The target is a DUF6894 family protein from Devosia nitrariae, possibly a single domain of it, with the sequence: MPHYFFDVENGSAFRDYVGRDLASLQAAKREADEALSAAVKNDLSRDTRRDIAINVRDEASIVVLRVALSYSATPPLPQG

The starting antibody Fv (heavy chain H: and light chain L:, each numbered sequentially; unprefixed residues are the target's) is: VH: EVQLVESGGGLIQPGGSLRLSCAASGFTISRSAMSWVRQAPGKGLEWVSVIYRSGNIYYADSVKGRFTISRDNSKNTLYLQMSSLRAEDTAVYYCARYDSGTPDYWGQGTMVTVSS VL: DIQMTQSPFTLSASVGDRVTITCRASQSSDGELNWYQQKPGKAPKLLIYAAFILQSGVPSRFSGSESGTDFTLTISSLQPEDFATYYCQQISGPTTTFGQGTKVEIK

The predicted pose of the binder on its target:
């Protein structure tokens, strides 16, 4: 069974040293999508910009999938 | 359903030895990172040891040289062999399965008391 | 080894209060920072991993944040079931360290 590691980026970077067994890259994508969804639920109301990514690595340390989301809520700029 | 059941705790004198067992069901122990975490009565959590899927093993400094983590894949069981026990080793010992860098399944614990 | 200094050790609060618990790492690390809740006689329960990602099934009143080596768990409106002890955990390379814990008690 393949083994995947889920590194997280949100300004800072967090490395997954443990990983988990998943049946396929599709299963790994579902896990990464869930983590990304959970991450955006963590109080976006105070952010004007948030960039979050999950990098899925295999046992050879190759990033085989990246899921990412960019959020911005900026005031309109004055027209000059 | 994932379950972890610790056993083998008891009362032991300082300098003694004891082996803890953690029987796993609902998953294959050799395909997971497995850990021991202890909690002295009324105190916080303290990590003790980990064995990774690869077989790589690491220990907290406080137990290094005295405790040995191992697993028996045919019995789907994790072990902690403790020797040269001290009063400060008195704790509830939990086994935990790590998942994505985090221990997310815990047993109910087994109590070890080291007392003269 | 990274040391995790958790504060406060004890916190008295009422239902509805906003509660903030802090862990400070002794040095920078790329290791995951997790938050756990533990009730008496029970194993710990994971609330937040990677400093800010809510574990499945955890209510949205829980949130996490970080600034440098300071990490914060916030409960926006304390509920009766939230009276418990909370721990941070830093996974630093292959090893891990817990904070000393914060007991949240009824005021």
């Amino acid at each position: 069974m393949p083994h995947y590691f889920f590194d997280v980026e949100n300004g800072s970077a967090f490395r997954d040293y443990v990983g988990r067994d998943l049946a396929s890259l599709q299963a790994a994508k579902r896990e990464a999508d869930e983590a990304l969804s959970a991450a955006v639920k963590n109080d976006l109301s105070r952010d004007t910009r948030r960039d979050i990514a999950i990098n899925v690595r295999d046992e050879a340390s190759i990033v085989v999938l990246r899921v990412a989301l960019s959020y911005s809520a900026t005031p309109p700029l004055p027209q000059g | 359903e994932v379950q972890l059941v610790e056993s083998g705790g008891g009362l032991i004198q300082p300098g003694g030895s004891l082996r803890l067992s953690c029987a796993a069901s609902g998953f294959t122990i050799s395909r997971s990172a497995m850990s021991w975490v202890r909690q002295a009565p009324g105190k916080g959590l303290e990590w003790v040891s980990v064995i990774y899927r690869s077989g790589n093993i690491y220990y907290a400094d406080s137990v290094k040289g005295r405790f040995t983590i191992s697993r028996d894949n045919s019995k789907n069981t994790l072990y902690l062999q403790m020797s040269s026990l001290r009063a400060e080793d008195t704790a509830v010992y939990y086994c935990a399965r790590y998942d994505s860098g985090t221990p997310d399944y815990w047993g109910q614990g087994t109590m070890v008391t080291v007392s003269s | 080894d990274i040391q995790m200094t958790q504060s406060p050790f004890t916190l008295s609060a009422s239902v509805g209060d906003r509660v903030t618990i802090t862990c400070r790492a002794s040095q920078s690390s790329d290791g995951e920072l997790n938050w756990y809740q533990q009730k008496p006689g029970k194993a710990p329960k994971l609330l937040i991993y990677a400093a800010f990602i809510l574990q499945s099934g955890v209510p949205s009143r829980f949130s996490g944040s970080e600034s440098g080596t300071d990490f914060t768990l916030t409960i926006s409106s304390l509920q009766p079931e939230d009276f418990a002890t909370y721990y941070c955990q830093q996974i630093s390379g292959p090893t891990t360290t817990f904070g000393q814990g914060t007991k949240v008690e009824i005021k």

All structures and binding effects here come from computation, not from measurement.

## Mutant 1: L:Y49F

The predicted effect of L:Y49F is unfavorable for binding. L:Y49, a framework residue just before CDR-L2, only grazes A35 on the target's helix. Phenylalanine keeps the ring without the hydroxyl and makes no lasting contact, while nearby L:F52 picks up D43. So small a change in contacts does not readily explain the decline. The starting design remains the running best.

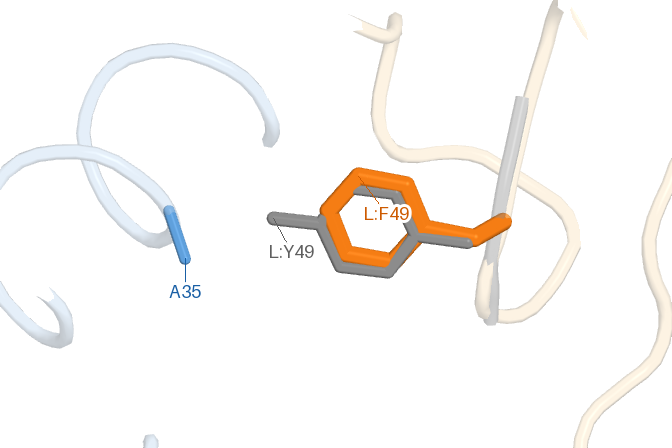
L:Y49F near target A35, with the old side chain in gray, the new one in orange and the target in blue. Each close-up shows one of several predicted models, with close polar atoms joined by dashes; only those that persist from model to model count as bonds in the text.

## Mutant 2: L:L54I

The L:L54I variant is predicted to bind the target about equally well. In CDR-L2, the leucine brushes A38, whereas the isoleucine rests against N42, a turn further along the helix. H:T102 also gains contact with R20. The two side chains match in size and hydrophobicity, and shifting the branch point seems to matter little here. The leucine stays.

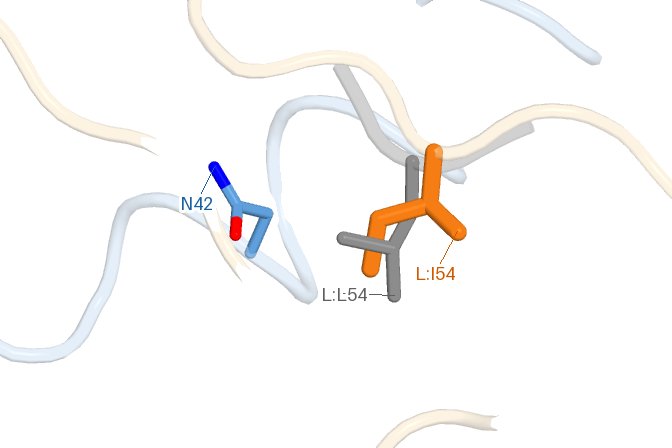
L:L54I beside target N42.

## Mutant 3: H:Y98S

With H:Y98S, predicted engagement with the target fades sharply. H:Y98 in CDR-H3 lays its ring against V18, an apolar residue in a target loop. With serine, no reliable pose emerges, so there are no new contacts to interpret. A small polar side chain cannot cover a valine as a ring does, and the tyrosine may also support the shape of CDR-H3. The mutation is discarded.

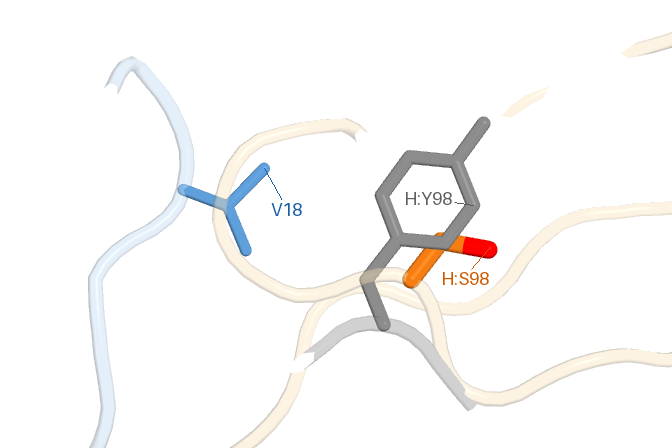
H:Y98S near target V18, with the variant overlaid on the earlier design's pose.

## Mutant 4: L:G93E

The computed effect of L:G93E on binding is neutral. The CDR-L3 glycine lies at the very edge of Y17. Glutamate reaches that ring, and its neighbor L:S92 now meets it too. The cost of partly shielding a charge from water may cancel the added contact. The running best is unchanged.

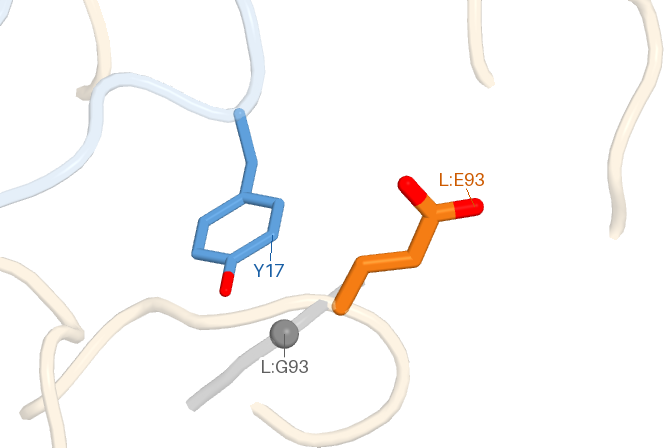
L:G93E beside target Y17.

## Mutant 5: H:G101L

The H:G101L variant is predicted to bind the target far better. The CDR-H3 glycine offers only a backbone hydrogen bond to D16. Leucine instead fits against F6 on a strand and E31 and A35 on the helix, and its backbone bonds to R20. The likely benefit is that a hydrophobic side chain now covers the phenyl ring, the alanine and the apolar stem of the glutamate, which glycine cannot do.

Other contacts rearrange. H:R53 takes over the hydrogen bond to the M1 backbone from H:R31, which also loses its salt bridge with D21, and H:Y98 eases off V18. Despite those losses, this mutant becomes the running best.

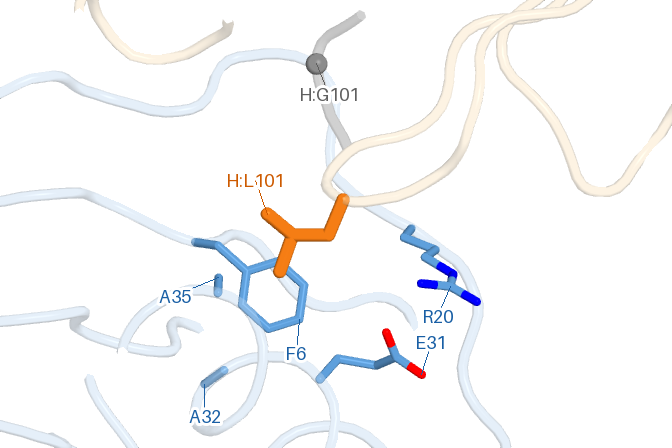
H:G101L among target F6, R20, E31, A32 and A35, with the old binder overlaid on the new pose.

## Mutant 6: H:R53K

Modelled engagement with the target holds steady with H:R53K. The CDR-H2 arginine bonds to the M1 backbone, lies against H3 and D21, and forms salt bridges with D21 and E59. Lysine keeps all of this except the bridge to E59, and H:R31 gains contact with M1. Either positive side chain appears to suit this acidic spot. The arginine is retained.

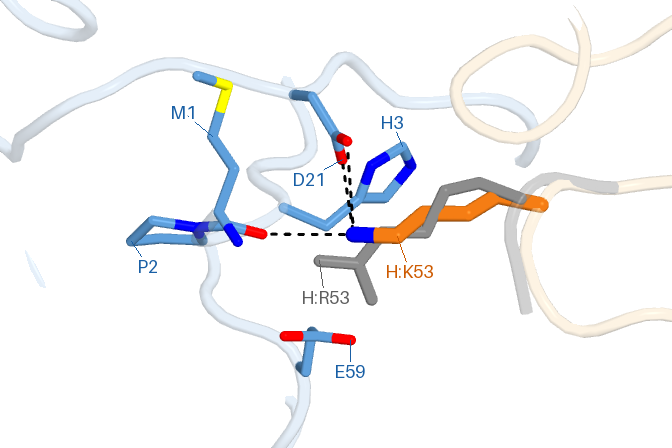
H:R53K with target M1, P2, H3, D21 and E59.

## Mutant 7: L:T96W

The predicted effect of L:T96W is favorable for binding. Neither threonine nor tryptophan at this CDR-L3 position touches the target consistently in this comparison, so the contacts do not explain the gain. This part of the loop usually lies where the heavy and light chains meet, and a large ring might fill space there and steady the binding loops, but that is conjecture. L:T96W joins H:G101L in the running best.

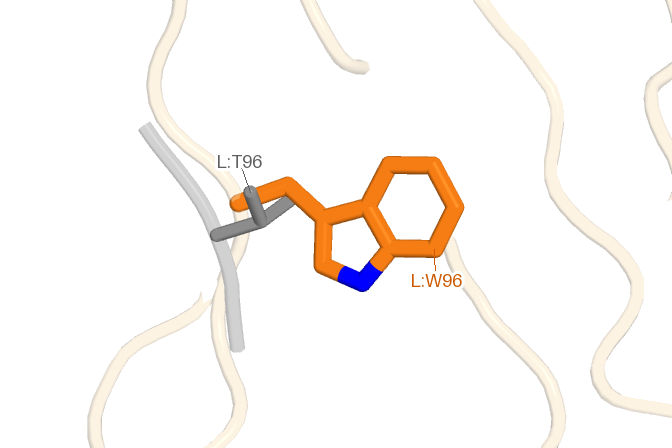
L:T96W, with no target residue near enough to be drawn.

## Mutant 8: L:P94D

The L:P94D variant is expected to bind about as well as the running best. The CDR-L3 proline leans on Y17, and aspartate gives up that contact without finding another. Meanwhile L:W96 replaces L:I91 against V18. The proline's contact appears dispensable, or is offset by that exchange. The mutation is not carried forward.

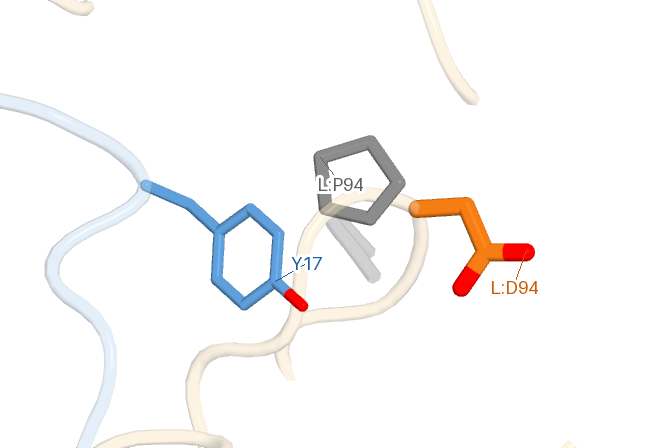
L:P94D near target Y17.

## Mutant 9: L:E32F

With L:E32F, predicted engagement with the target strengthens. The CDR-L1 glutamate sits close to D16, placing like charges together. Phenylalanine removes that pairing and nestles against V8, F14, R15 and D16. Around it, L:F52 gains F14, L:E66 forms a hydrogen bond to N10, and L:W96 takes over V18 from L:I91.

Relief of repulsion and burial of the apolar V8 and F14 could both contribute, and this mutant alone cannot separate them. It becomes the running best.

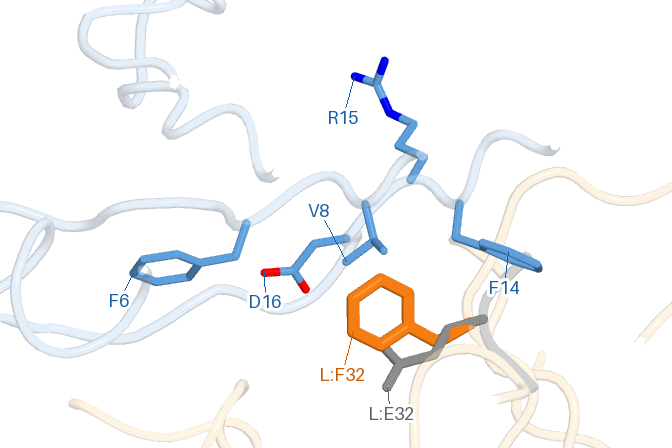
L:E32F among target F6, V8, F14, R15 and D16.

## Mutant 10: L:G93E

Tried on the updated running best, L:G93E has a neutral predicted effect on binding. Glutamate again turns the glycine's glancing approach to Y17 into real contact, with no other change. The same result in two backgrounds suggests that this contact brings little net benefit. The glycine stays.

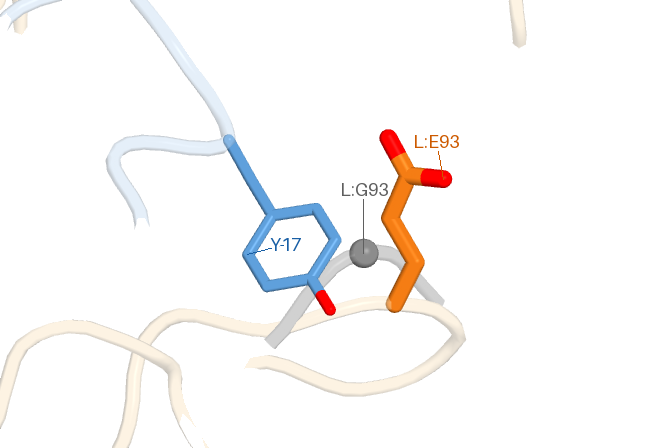
L:G93E against target Y17.

## Mutant 11: L:G31L

The L:G31L variant is predicted to bind the target less well. This CDR-L1 glycine skirts F14, R15 and Y17, and leucine manages only faint contact with A13 and F14. The larger change is next door, where L:D30 loses its backbone-to-backbone hydrogen bond and packing with R15, along with its hydrogen bond to Y17.

Glycine probably allows a close approach or a backbone shape that holds L:D30 in place. Enlarging a glycine seems to pay only where there is room, as at H:101. The mutation is dropped.

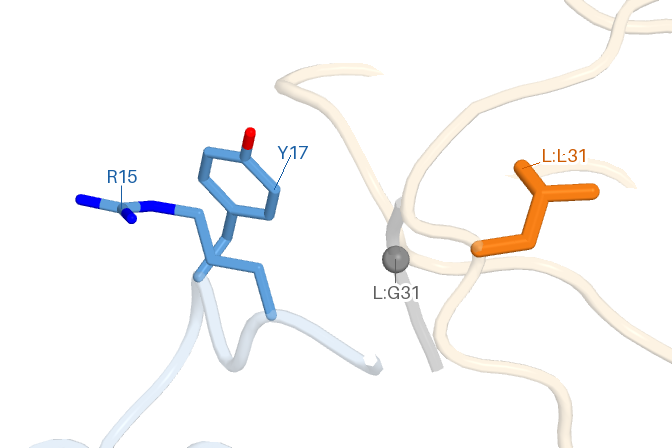
L:G31L near target R15 and Y17.

## Mutant 12: L:A51W

Modelled engagement with the target weakens with L:A51W. The CDR-L2 alanine sits against F14. Tryptophan keeps that contact and adds N10, and L:I91 regains V18. However, L:A50 and L:I53 both come away from V8, and L:F52 from F14. The bulky ring likely props the loop off the apolar surface that its neighbors had covered. The alanine is kept.

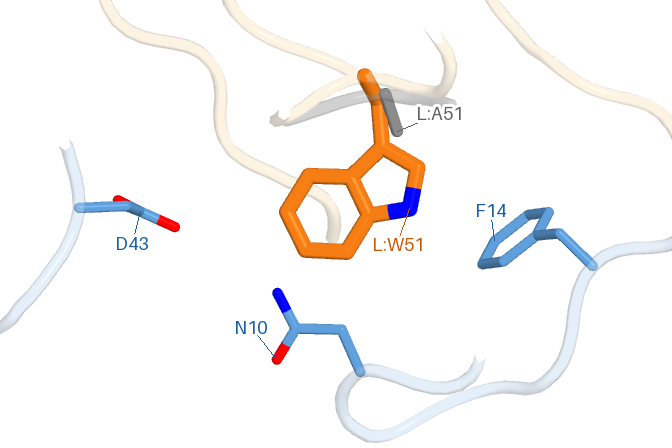
L:A51W with target N10, F14 and D43.

## Mutant 13: H:R53K

In the current background, the computed effect of H:R53K on binding is neutral. Lysine keeps the contact with H3 and the salt bridge with D21, and lies closely against that aspartate. It lacks the arginine's bridge to E59 and, this time, the hydrogen bond to the M1 backbone. Neither appears essential while a positive charge still faces D21. The running best keeps its arginine.

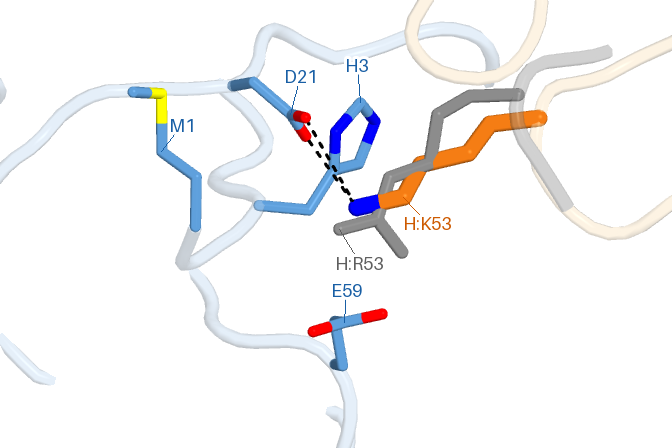
H:R53K with target M1, H3, D21 and E59.

## Mutant 14: L:F32K

The L:F32K variant is predicted to bind the target far worse. Lysine forms a salt bridge with D16 but gives up the ring's packing against V8, F14, R15 and D16. L:D30 also loses its backbone bond to R15 and its hold on Y17. New contacts from H:R31 to the M1 backbone and from H:A33 to V18 do not make up the difference.

Phenylalanine has now outperformed both a negative and a positive side chain here. That suggests the site rewards apolar packing more than a charge matched to D16. L:F32 stays.

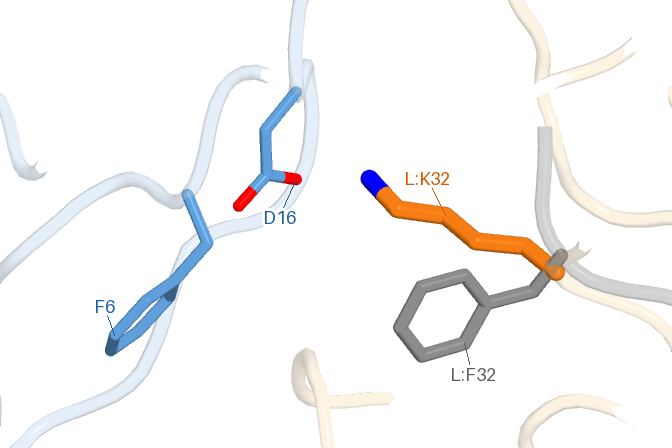
L:F32K near target F6 and D16, with the old binder overlaid on the new pose.

## Mutant 15: L:Y49F

With L:Y49F on the current running best, predicted engagement with the target is about unchanged. Both rings only skim A35, and no other contact shifts. The penalty seen in the starting design does not recur, so any value of the hydroxyl may depend on the background. The tyrosine is retained.

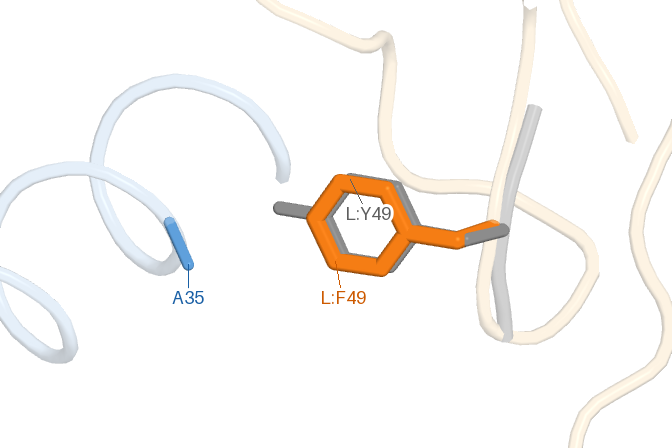
L:Y49F beside target A35.

## Mutant 16: L:G93A

The predicted effect of L:G93A is neutral for binding. Alanine's methyl group reaches Y17, which glycine hardly meets. As with glutamate, the closer contact brings no clear gain, which suggests a tolerant position at the rim of the interface. The running best is unchanged.

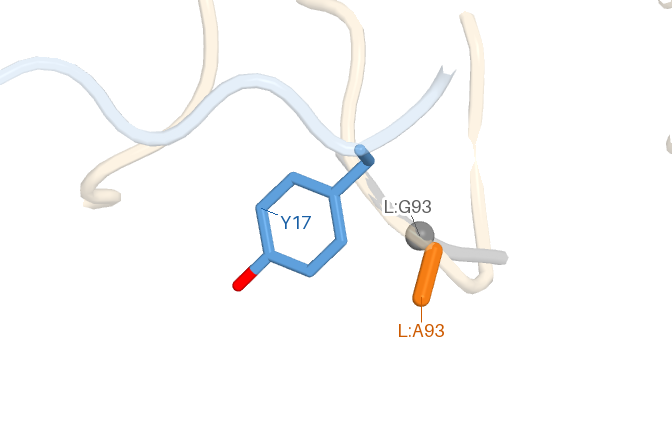
L:G93A beside target Y17.

## The final design

The best design overall carries H:G101L, L:T96W and L:E32F. It is predicted to bind far better than the starting design, with a confidently modelled interface.

Its sequence is: VH: EVQLVESGGGLIQPGGSLRLSCAASGFTISRSAMSWVRQAPGKGLEWVSVIYRSGNIYYADSVKGRFTISRDNSKNTLYLQMSSLRAEDTAVYYCARYDSLTPDYWGQGTMVTVSS VL: DIQMTQSPFTLSASVGDRVTITCRASQSSDGFLNWYQQKPGKAPKLLIYAAFILQSGVPSRFSGSESGTDFTLTISSLQPEDFATYYCQQISGPTWTFGQGTKVEIK

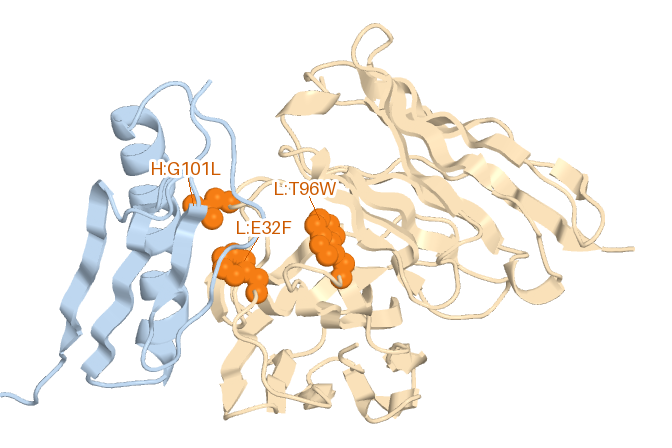
The whole final complex, with the target in pale blue, the binder in pale orange and the side chains that differ from the start as orange spheres.

## What this target wants

The predictions chiefly favor covering the target's apolar surfaces with well-fitted hydrophobic side chains: leucine at H:101 against F6, E31 and A35, and phenylalanine at L:32 against V8 and F14. They also favor aromatic rings at H:98 and L:96. Both meet V18 in the final model, although the gain from L:W96 first appeared without that contact. CDR-L2 extends the apolar cover, with L:F52 and L:I53 spanning V8 and the helix around A39.

Polar contacts border this core. L:D30 holds R15 and Y17, H:S100 bonds to D16 and G19, and L:E66 bonds to N10 and S12, though none of these binder residues was mutated. At H:53, arginine and lysine serve about equally opposite D21. The substitutions tried at L:54, L:93 and L:94 make little predicted difference.

The predictions argue against a charge of either sign at L:32, against shrinking H:Y98 to serine, and against bulk at L:G31 or L:A51, where small residues appear to keep their neighbors seated on the target.